The starting design is a 92-residue minibinder that lays the face of a β-sheet against its target, a DUF427 domain-containing protein from Streptomyces.

Target sequence: MYRATWNGQVIAESADIFSVDGYHSFPPDSVRRQYLVPGSTLSTCQWKGRASDFTLAVDGRENRDAAWCYAEPLPAAEPIRGYIAFWRGVRVQRVRGGVTRRC

Starting design: GPNLPKSVTVTINGEKREVPLEKSSSGYLIARYRDDDIQVLATLSKDGKIIAVSLSFPDGDSVAIYYDTSDKRLKNYRIEDKNKRTVIVEKL

Computed backbone of the complex, before any changes:
Amino acid sequence: MYRATWNGQVIAESADIFSVDGYHSFPPDSVRRQYLVPGSTLSTCQWKGRASDFTLAVDGRENRDAAWCYAEPLPAAEPIRGYIAFWRGVRVQRVRGGVTRRC
Amino acid sequence: GPNLPKSVTVTINGEKREVPLEKSSSGYLIARYRDDDIQVLATLSKDGKIIAVSLSFPDGDSVAIYYDTSDKRLKNYRIEDKNKRTVIVEKL
Repeated sequence: MYRATWNGQVIAESADIFSVDGYHSFPPDSVRRQYLVPGSTLSTCQWKGRASDFTLAVDGRENRDAAWCYAEPLPAAEPIRGYIAFWRGVRVQRVRGGVTRRC
Repeated sequence: GPNLPKSVTVTINGEKREVPLEKSSSGYLIARYRDDDIQVLATLSKDGKIIAVSLSFPDGDSVAIYYDTSDKRLKNYRIEDKNKRTVIVEKL
């Protein structure tokens, strides 16, 4: 189970992440979208394609372009289409197993 | 009609794993495999040919290979990682 936090809030949490190029990519439905606003495209990866960026907006603070996904990936990244990765001070941690948030 | 594979075999240093294929929203067939040592992603065309395979490692390194689907000599898709680990992806 991995968890992304910033400004004291959980942004995403999932057991089903994929770690690519040193970044943990979260399934789109595991991300709390209320914290994401559109950013700008800042990078292109040779094998994954063009990144679509997001700004995190949490409790009146912004972390500009602190998240990205490949909304229209090149074929090698098709399996992670729309998965969201974080950087720029967003803390991503493996959380201890055996705890289920489902009630 | 084509007899599309339902899974691929991922072989890591001789140890086989059967990984189910899912249809992506864009019409590809995809496989996602992960353990503590390696992640393997595979993308197949809508007619079941392997197009690309990527490996990702805990240290943050990754490699992706695009395959020339017109190369009739290919029987399986082999990748060696930086630690000389052999990863083979095959459709069955």

The sheet covers the target's short helix and following loop from P75 to R81, its strand around F18 and S19, and the loop residue W47. Every structure here is computed, and whether a change helps or hurts binding is a prediction that no measurement has confirmed. Each step makes substitutions in the binder and is compared with the current lead, the best design so far.

In step 1, changing L to Q at position 41 and T to S at position 43 appears to impair predicted binding severely. The variant has no reliable pose. In the lead, L41 rests against the target's F18 and P79, while T43 touches P75 and E78 and hydrogen-bonds to the P75 backbone. Glutamine brings a polar amide to an oily patch and serine lacks threonine's methyl, so either could be responsible.

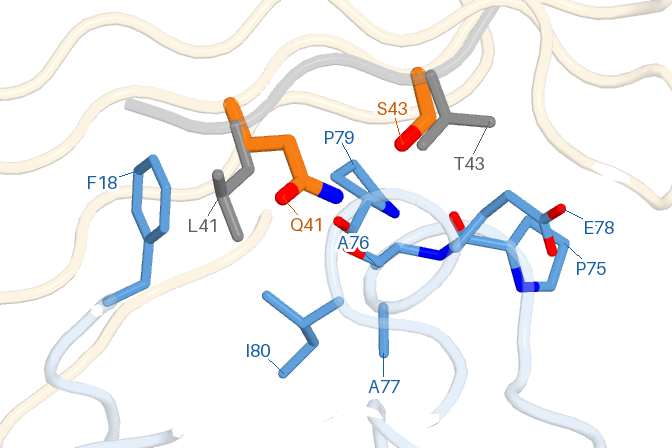
L to Q at 41 and T to S at 43 near the target's F18, P75, E78 and P79, with old side chains gray, new ones orange and target residues blue. Dashes in these pictures mark polar contacts in a single prediction; a bond that most other predictions lack is treated as absent in the text.

Step 2 puts R to V at position 34 and S to I at position 56, and predicted binding is greatly diminished. No dependable pose emerges. Valine cannot make the hydrogen bonds that R34 offers to the backbone of the target's A15 and I17. S56 only grazes the target's S19 and V20, but isoleucine may need more room than it has there.

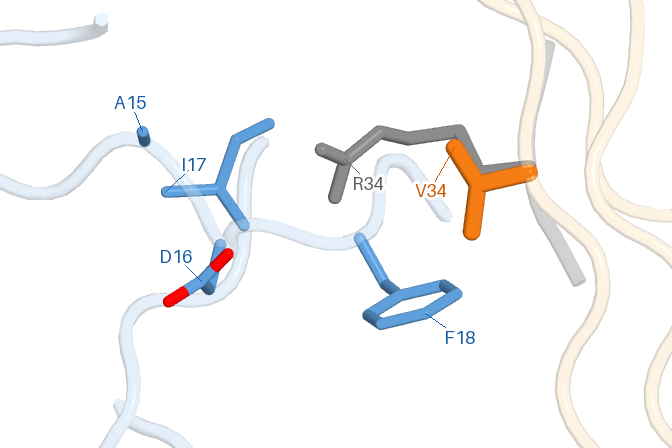
R to V at 34, beside target residues A15 to F18.

Placed in the current lead in step 3, L to I at position 41 and Y to A at position 66 shift predicted binding very unfavorably. The placement of the binder becomes uncertain. Y66 lies against the target's P75 and A76 and hydrogen-bonds to the backbone of W47 and A76. Alanine gives up both ring and hydroxyl, while isoleucine reshapes the contact with the target's F18 and P79.

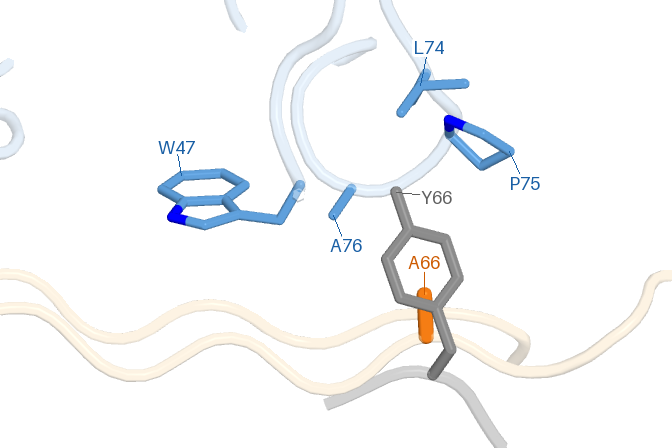
Y to A at 66, with the target's W47, P75 and A76.

In step 4, S to Y at position 26 with R to D at position 32 appears to weaken modelled binding drastically. The model cannot settle on a pose. S26, in a loop, hydrogen-bonds to the target's E78 and R81, a fit that a bulky ring may spoil. R32 lies along the target's F18 and P79 and bonds to the P79 backbone, a role ill suited to short, negative aspartate.

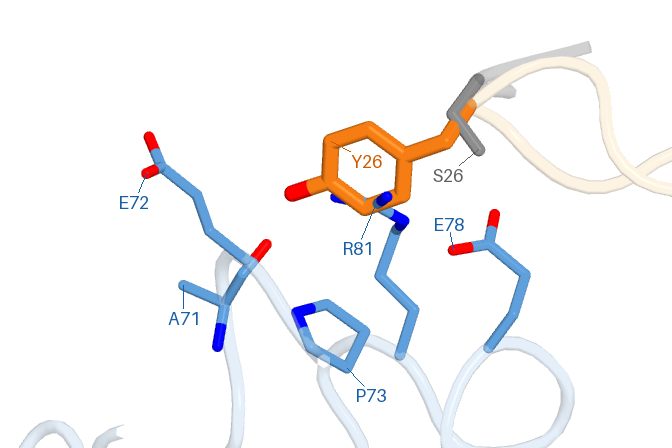
S to Y at 26, near the target's E78 and R81.

Step 5 brings D to R at position 36 and Q to L at position 39, and predicted binding is diminished. Loop position 36 makes no lasting target contact either way. Leucine at 39 still touches the target's F18 but loses glutamine's contact with S19, including a backbone hydrogen bond, which is the likelier cost.

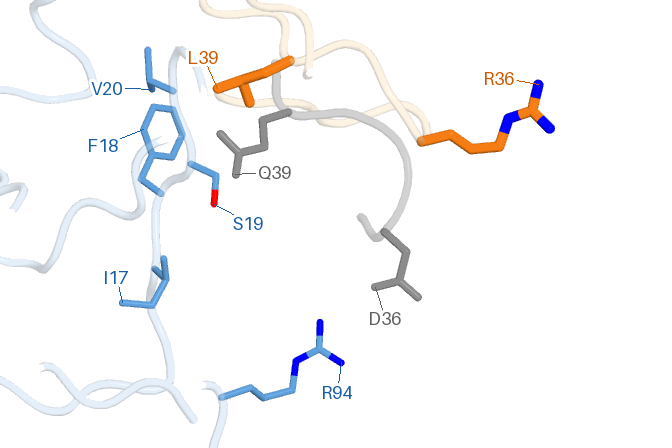
Q to L at 39 and D to R at 36, with the target's I17, F18, S19 and R94.

Introduced in step 6, S to R at position 62 and Y to L at position 67 shift predicted binding favorably. Serine's hydrogen bond to the target's D21 becomes a salt bridge, and position 67 has no steady contact before or after. Elsewhere, R32 gains a hydrogen bond to the target's Y83 and L41 reaches I80, though some contacts with W47 are lost. The charge pair is a plausible explanation, but it is not tested alone. Both substitutions enter the lead.

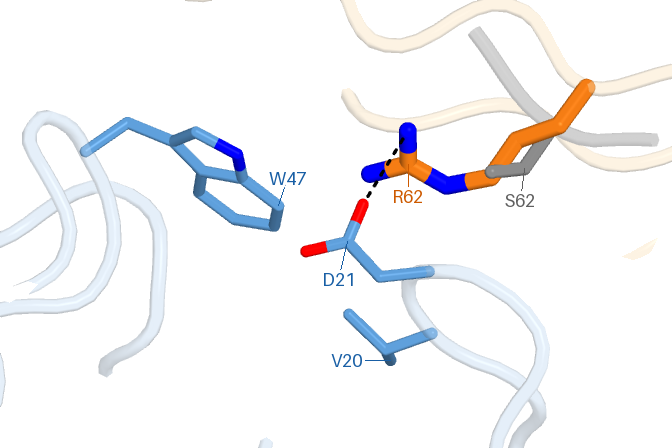
S to R at 62, with the target's V20, D21 and W47.

In step 7, I to V at position 30 and Y to S at position 66 appear to impair predicted binding heavily. No trustworthy pose results. Valine trims a side chain that touches the target's E78 and P79. Serine keeps a hydroxyl at 66 but drops the ring that lies against the target's W47 and A76, echoing the loss in step 3.

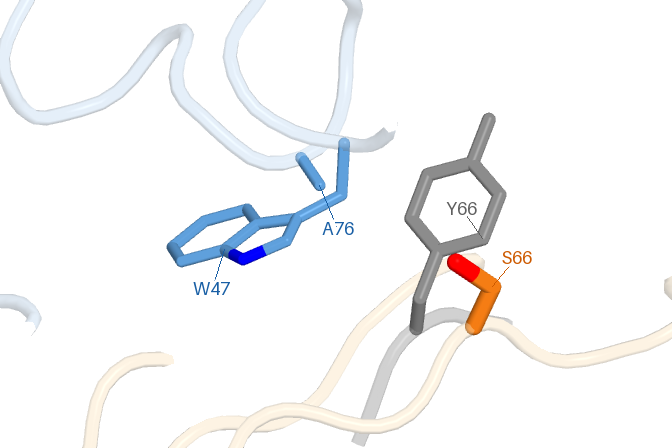
Y to S at 66, beside the target's W47 and A76.

With I to W at position 51 and A to D at position 52 in step 8, predicted binding falls sharply. The complex is left without a clear arrangement. I51 only brushes the target's P75, whereas A52 sits against A76. Aspartate may force a charge into that close, nonpolar contact, and tryptophan may simply be too large.

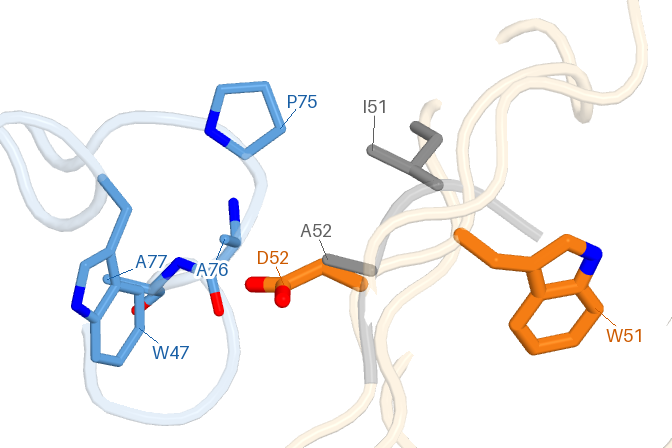
I to W at 51 and A to D at 52, near the target's W47, P75 and A76.

Step 9 places S to D at position 24 and A to V at position 42 in the lead, and the predicted shift is strongly unfavorable. Again the pose is uncertain. S24 hydrogen-bonds to the target's E78, so aspartate would probably replace a donor with a repelling charge. A42 hardly meets the target's P79, and valine's share of the effect is unknown.

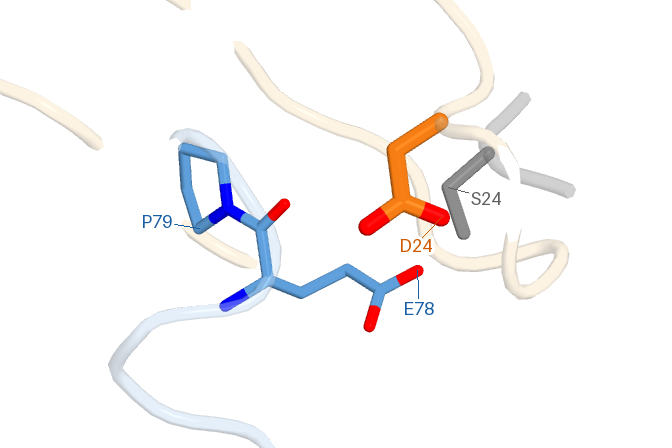
S to D at 24, with the target's E78 and P79.

In step 10, T to I at position 9 and S to A at position 54 appear to improve predicted binding. Position 9 stays out of contact. Serine at 54 has no steady partner in the lead, but alanine settles against the target's W47, where a methyl plausibly suits the indole ring better than a hydroxyl. Nearby, S56 picks up the target's F18, while R32 loses it and R34 loses its bond to the I17 backbone. Both substitutions are carried forward.

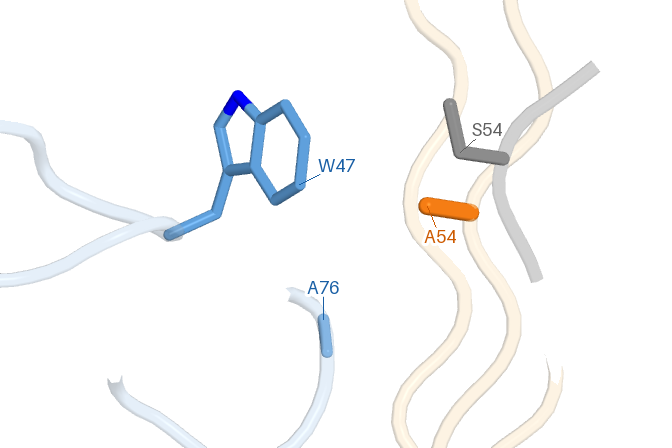
S to A at 54, with the target's W47 and A76.

Step 11 tries R to L at position 34 and L to W at position 41, and predicted binding is much reduced. No convincing pose is found. L41 now nestles among the target's F18, P79 and I80, a space that tryptophan may overfill. R34 rests on the target's I17, and leucine takes away its reach and charge.

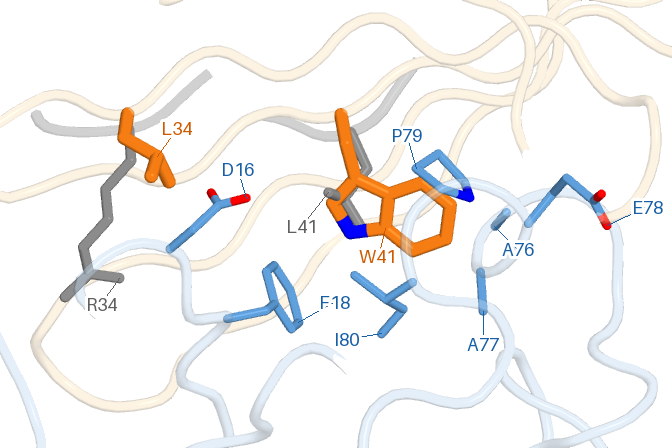
L to W at 41 and R to L at 34, near the target's D16, F18, P79 and I80.

Added to the lead in step 12, L to I at position 41 and F to M at position 57 move predicted binding far in the unfavorable direction. Isoleucine keeps the target's F18 and P79 but misses I80, and the backbone hydrogen bonds from Q39 to S19 and from T43 to P75 disappear. Leucine's shape seems to matter as well as its oiliness. Position 57 has no steady target contact, though it could act through the binder's fold.

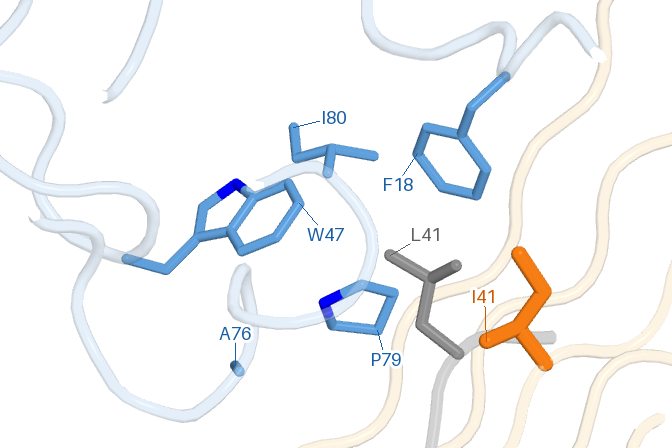
L to I at 41, among the target's F18, P79 and I80.

In step 13, A to V at position 31 and Q to F at position 39 appear to impair predicted binding. Position 31 only skims the target's P79 in either form. Phenylalanine touches the target's I17 as well as F18 and S19, but it cannot hydrogen-bond to the S19 backbone, and the extra surface apparently does not make up for that.

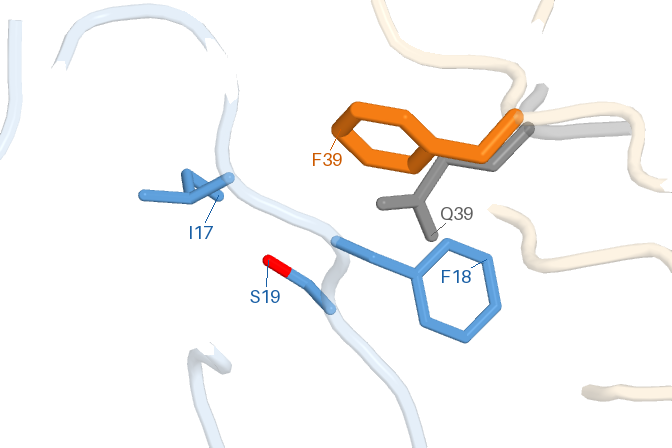
Q to F at 39, against the target's I17, F18 and S19.

Step 14 makes S to Y at both position 24 and position 56, and predicted binding is severely diminished. The binder has no well-defined placement. S24 hydrogen-bonds to the target's E78, and S56 now touches F18 and bonds to the S19 backbone. Tyrosine carries its hydroxyl much farther out, probably too far for these close contacts.

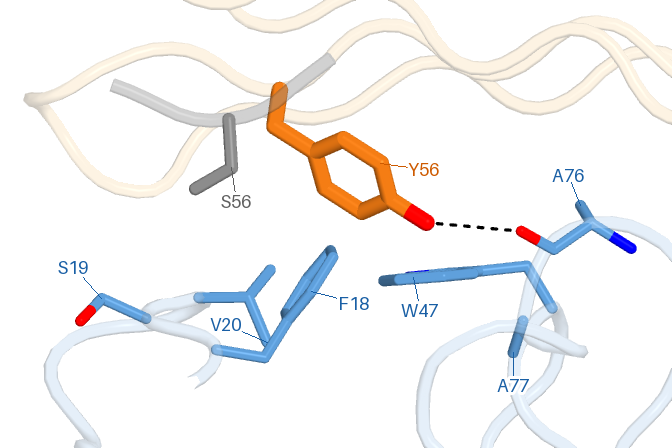
S to Y at 56, near the target's F18, S19, V20 and W47.

Put into the lead in step 15, I to W at position 51 and L to I at position 67 shift predicted binding very unfavorably. The pose is unreliable. The original residues only graze the target's P75 and A76 respectively, so lost contacts explain little. Tryptophan at 51 also features in step 8, which casts suspicion on its bulk.

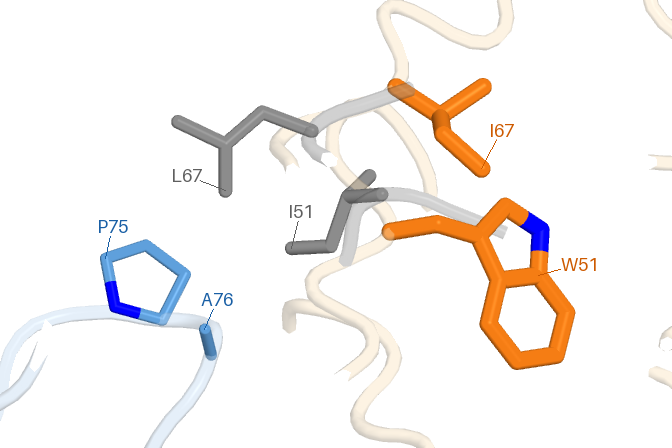
I to W at 51 and L to I at 67, near the target's P75 and A76.

In step 16, R to S at position 34 and A to K at position 54 appear to impair predicted binding substantially. Serine touches the target's F18 in place of I17. Lysine still meets W47 but brings length and charge where a methyl suffices. R32 also loses its hydrogen bond to the target's Y83, and Q39 its side-on contact with S19, suggesting a wider disturbance.

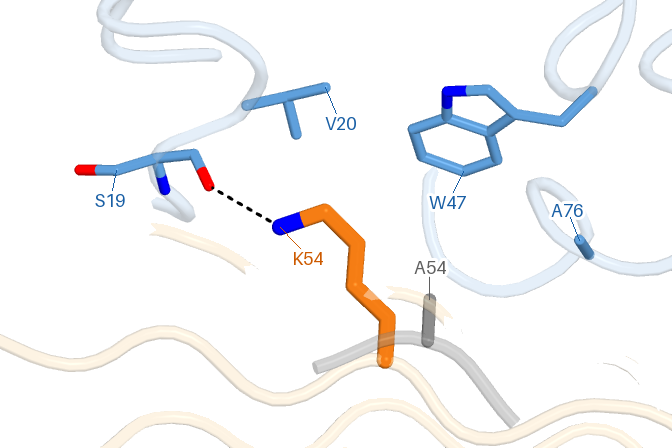
A to K at 54, with the target's S19, V20, W47 and A76.

With R to Y at position 34 and A to L at position 52 in step 17, predicted binding drops steeply. No credible pose remains. A52 fits against the target's P75 and A76, and leucine is uncharged, so size may be the problem it shares with aspartate in step 8. Replacing R34, which touches the target's I17, could equally contribute.

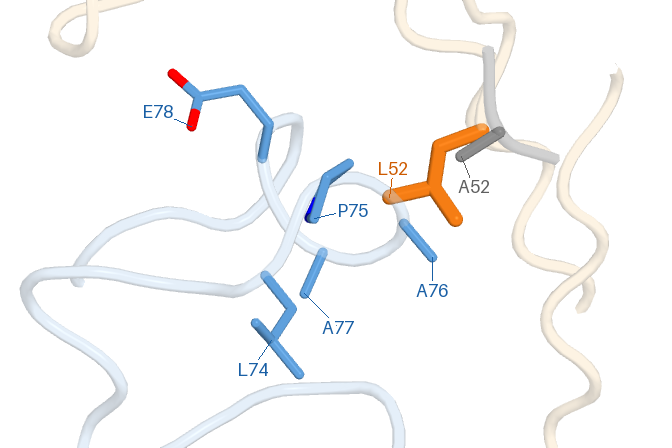
A to L at 52, beside target residues L74 to E78.

Introduced in step 18, Q to Y at position 39 and V to N at position 63 shift predicted binding unfavorably. Tyrosine stays against the target's F18 and S19 but, like leucine and phenylalanine, lacks glutamine's bond to the S19 backbone. Asparagine gives up valine's contacts with the target's V20 and W47 and only brushes D21. A new salt bridge between R34 and the target's D16 seems insufficient compensation.

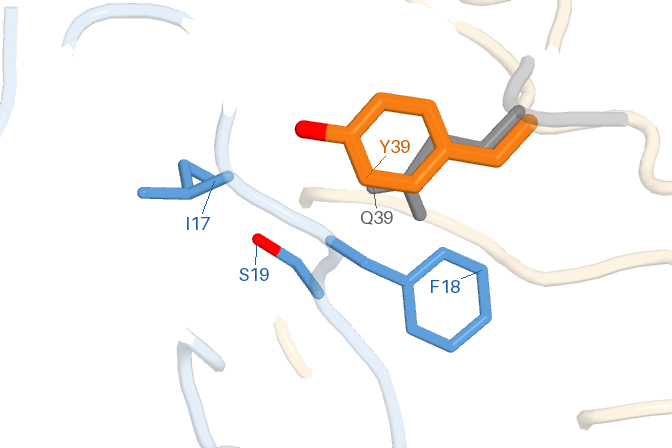
Q to Y at 39, with the target's I17, F18 and S19.

In step 19, I to V at position 30 and D to T at position 81 appear to improve predicted binding. Valine keeps the contacts with the target's E78 and P79, and the binder's position 81 has no steady contact, so these sites do not explain the gain directly. Elsewhere, R34 bonds to the target's Y2, R62 renews its salt bridge with D21 and A64 meets W47, while V63 and I65 lose W47. Valine's acceptance here points to the loss of Y66 as the likelier trouble in step 7. Both substitutions are kept.

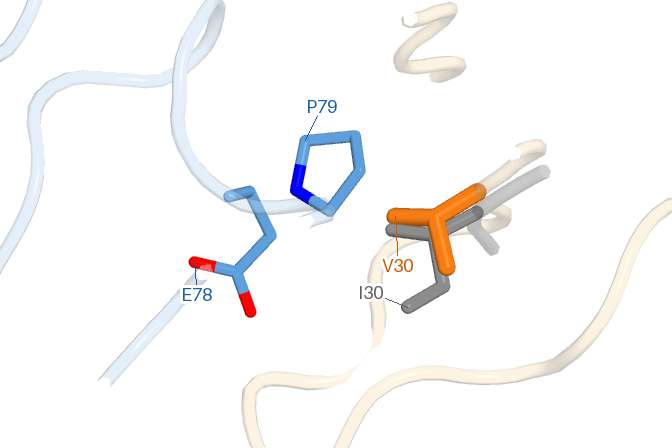
I to V at 30, against the target's E78 and P79.

This design is the best overall, with a confidently modelled interface and predicted binding far better than the start. It carries I9, V30, A54, R62, L67 and T81.

Final design: GPNLPKSVIVTINGEKREVPLEKSSSGYLVARYRDDDIQVLATLSKDGKIIAVALSFPDGDRVAIYLDTSDKRLKNYRIETKNKRTVIVEKL

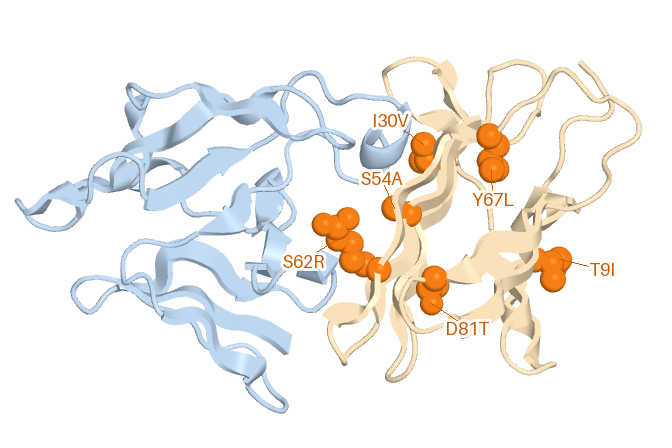
The whole final complex, with the target pale blue, the binder pale orange and the side chains that differ from the start as orange spheres.

Since the substitutions come in pairs, the lessons for individual positions are inferences. The predictions favor a close-fitting, nonpolar center: leucine at 41 among the target's F18, W47, P79 and I80, valine or isoleucine at 30 over E78 and P79, and alanines at 52 and 54 against A76 and W47. They also favor tyrosine at 66, whose ring covers the target's P75 and A76 while it bonds to the nearby backbone.

Around that center, they favor polar side chains of the right length. Serines at 24 and 26 serve the target's E78, threonine at 43 the P75 backbone, and glutamine at 39 and serine at 56 the S19 backbone. Arginines at 32 and 62 pair with the target's D16 and D21, and arginine at 34 reaches Y2 and S19. The changes to avoid, by these predictions, are added bulk at the small positions or at 51, a negative charge facing the target's E78, a reshaped 41, a shortened 66, and trading the polar reach of 34 or 39 for more oily surface.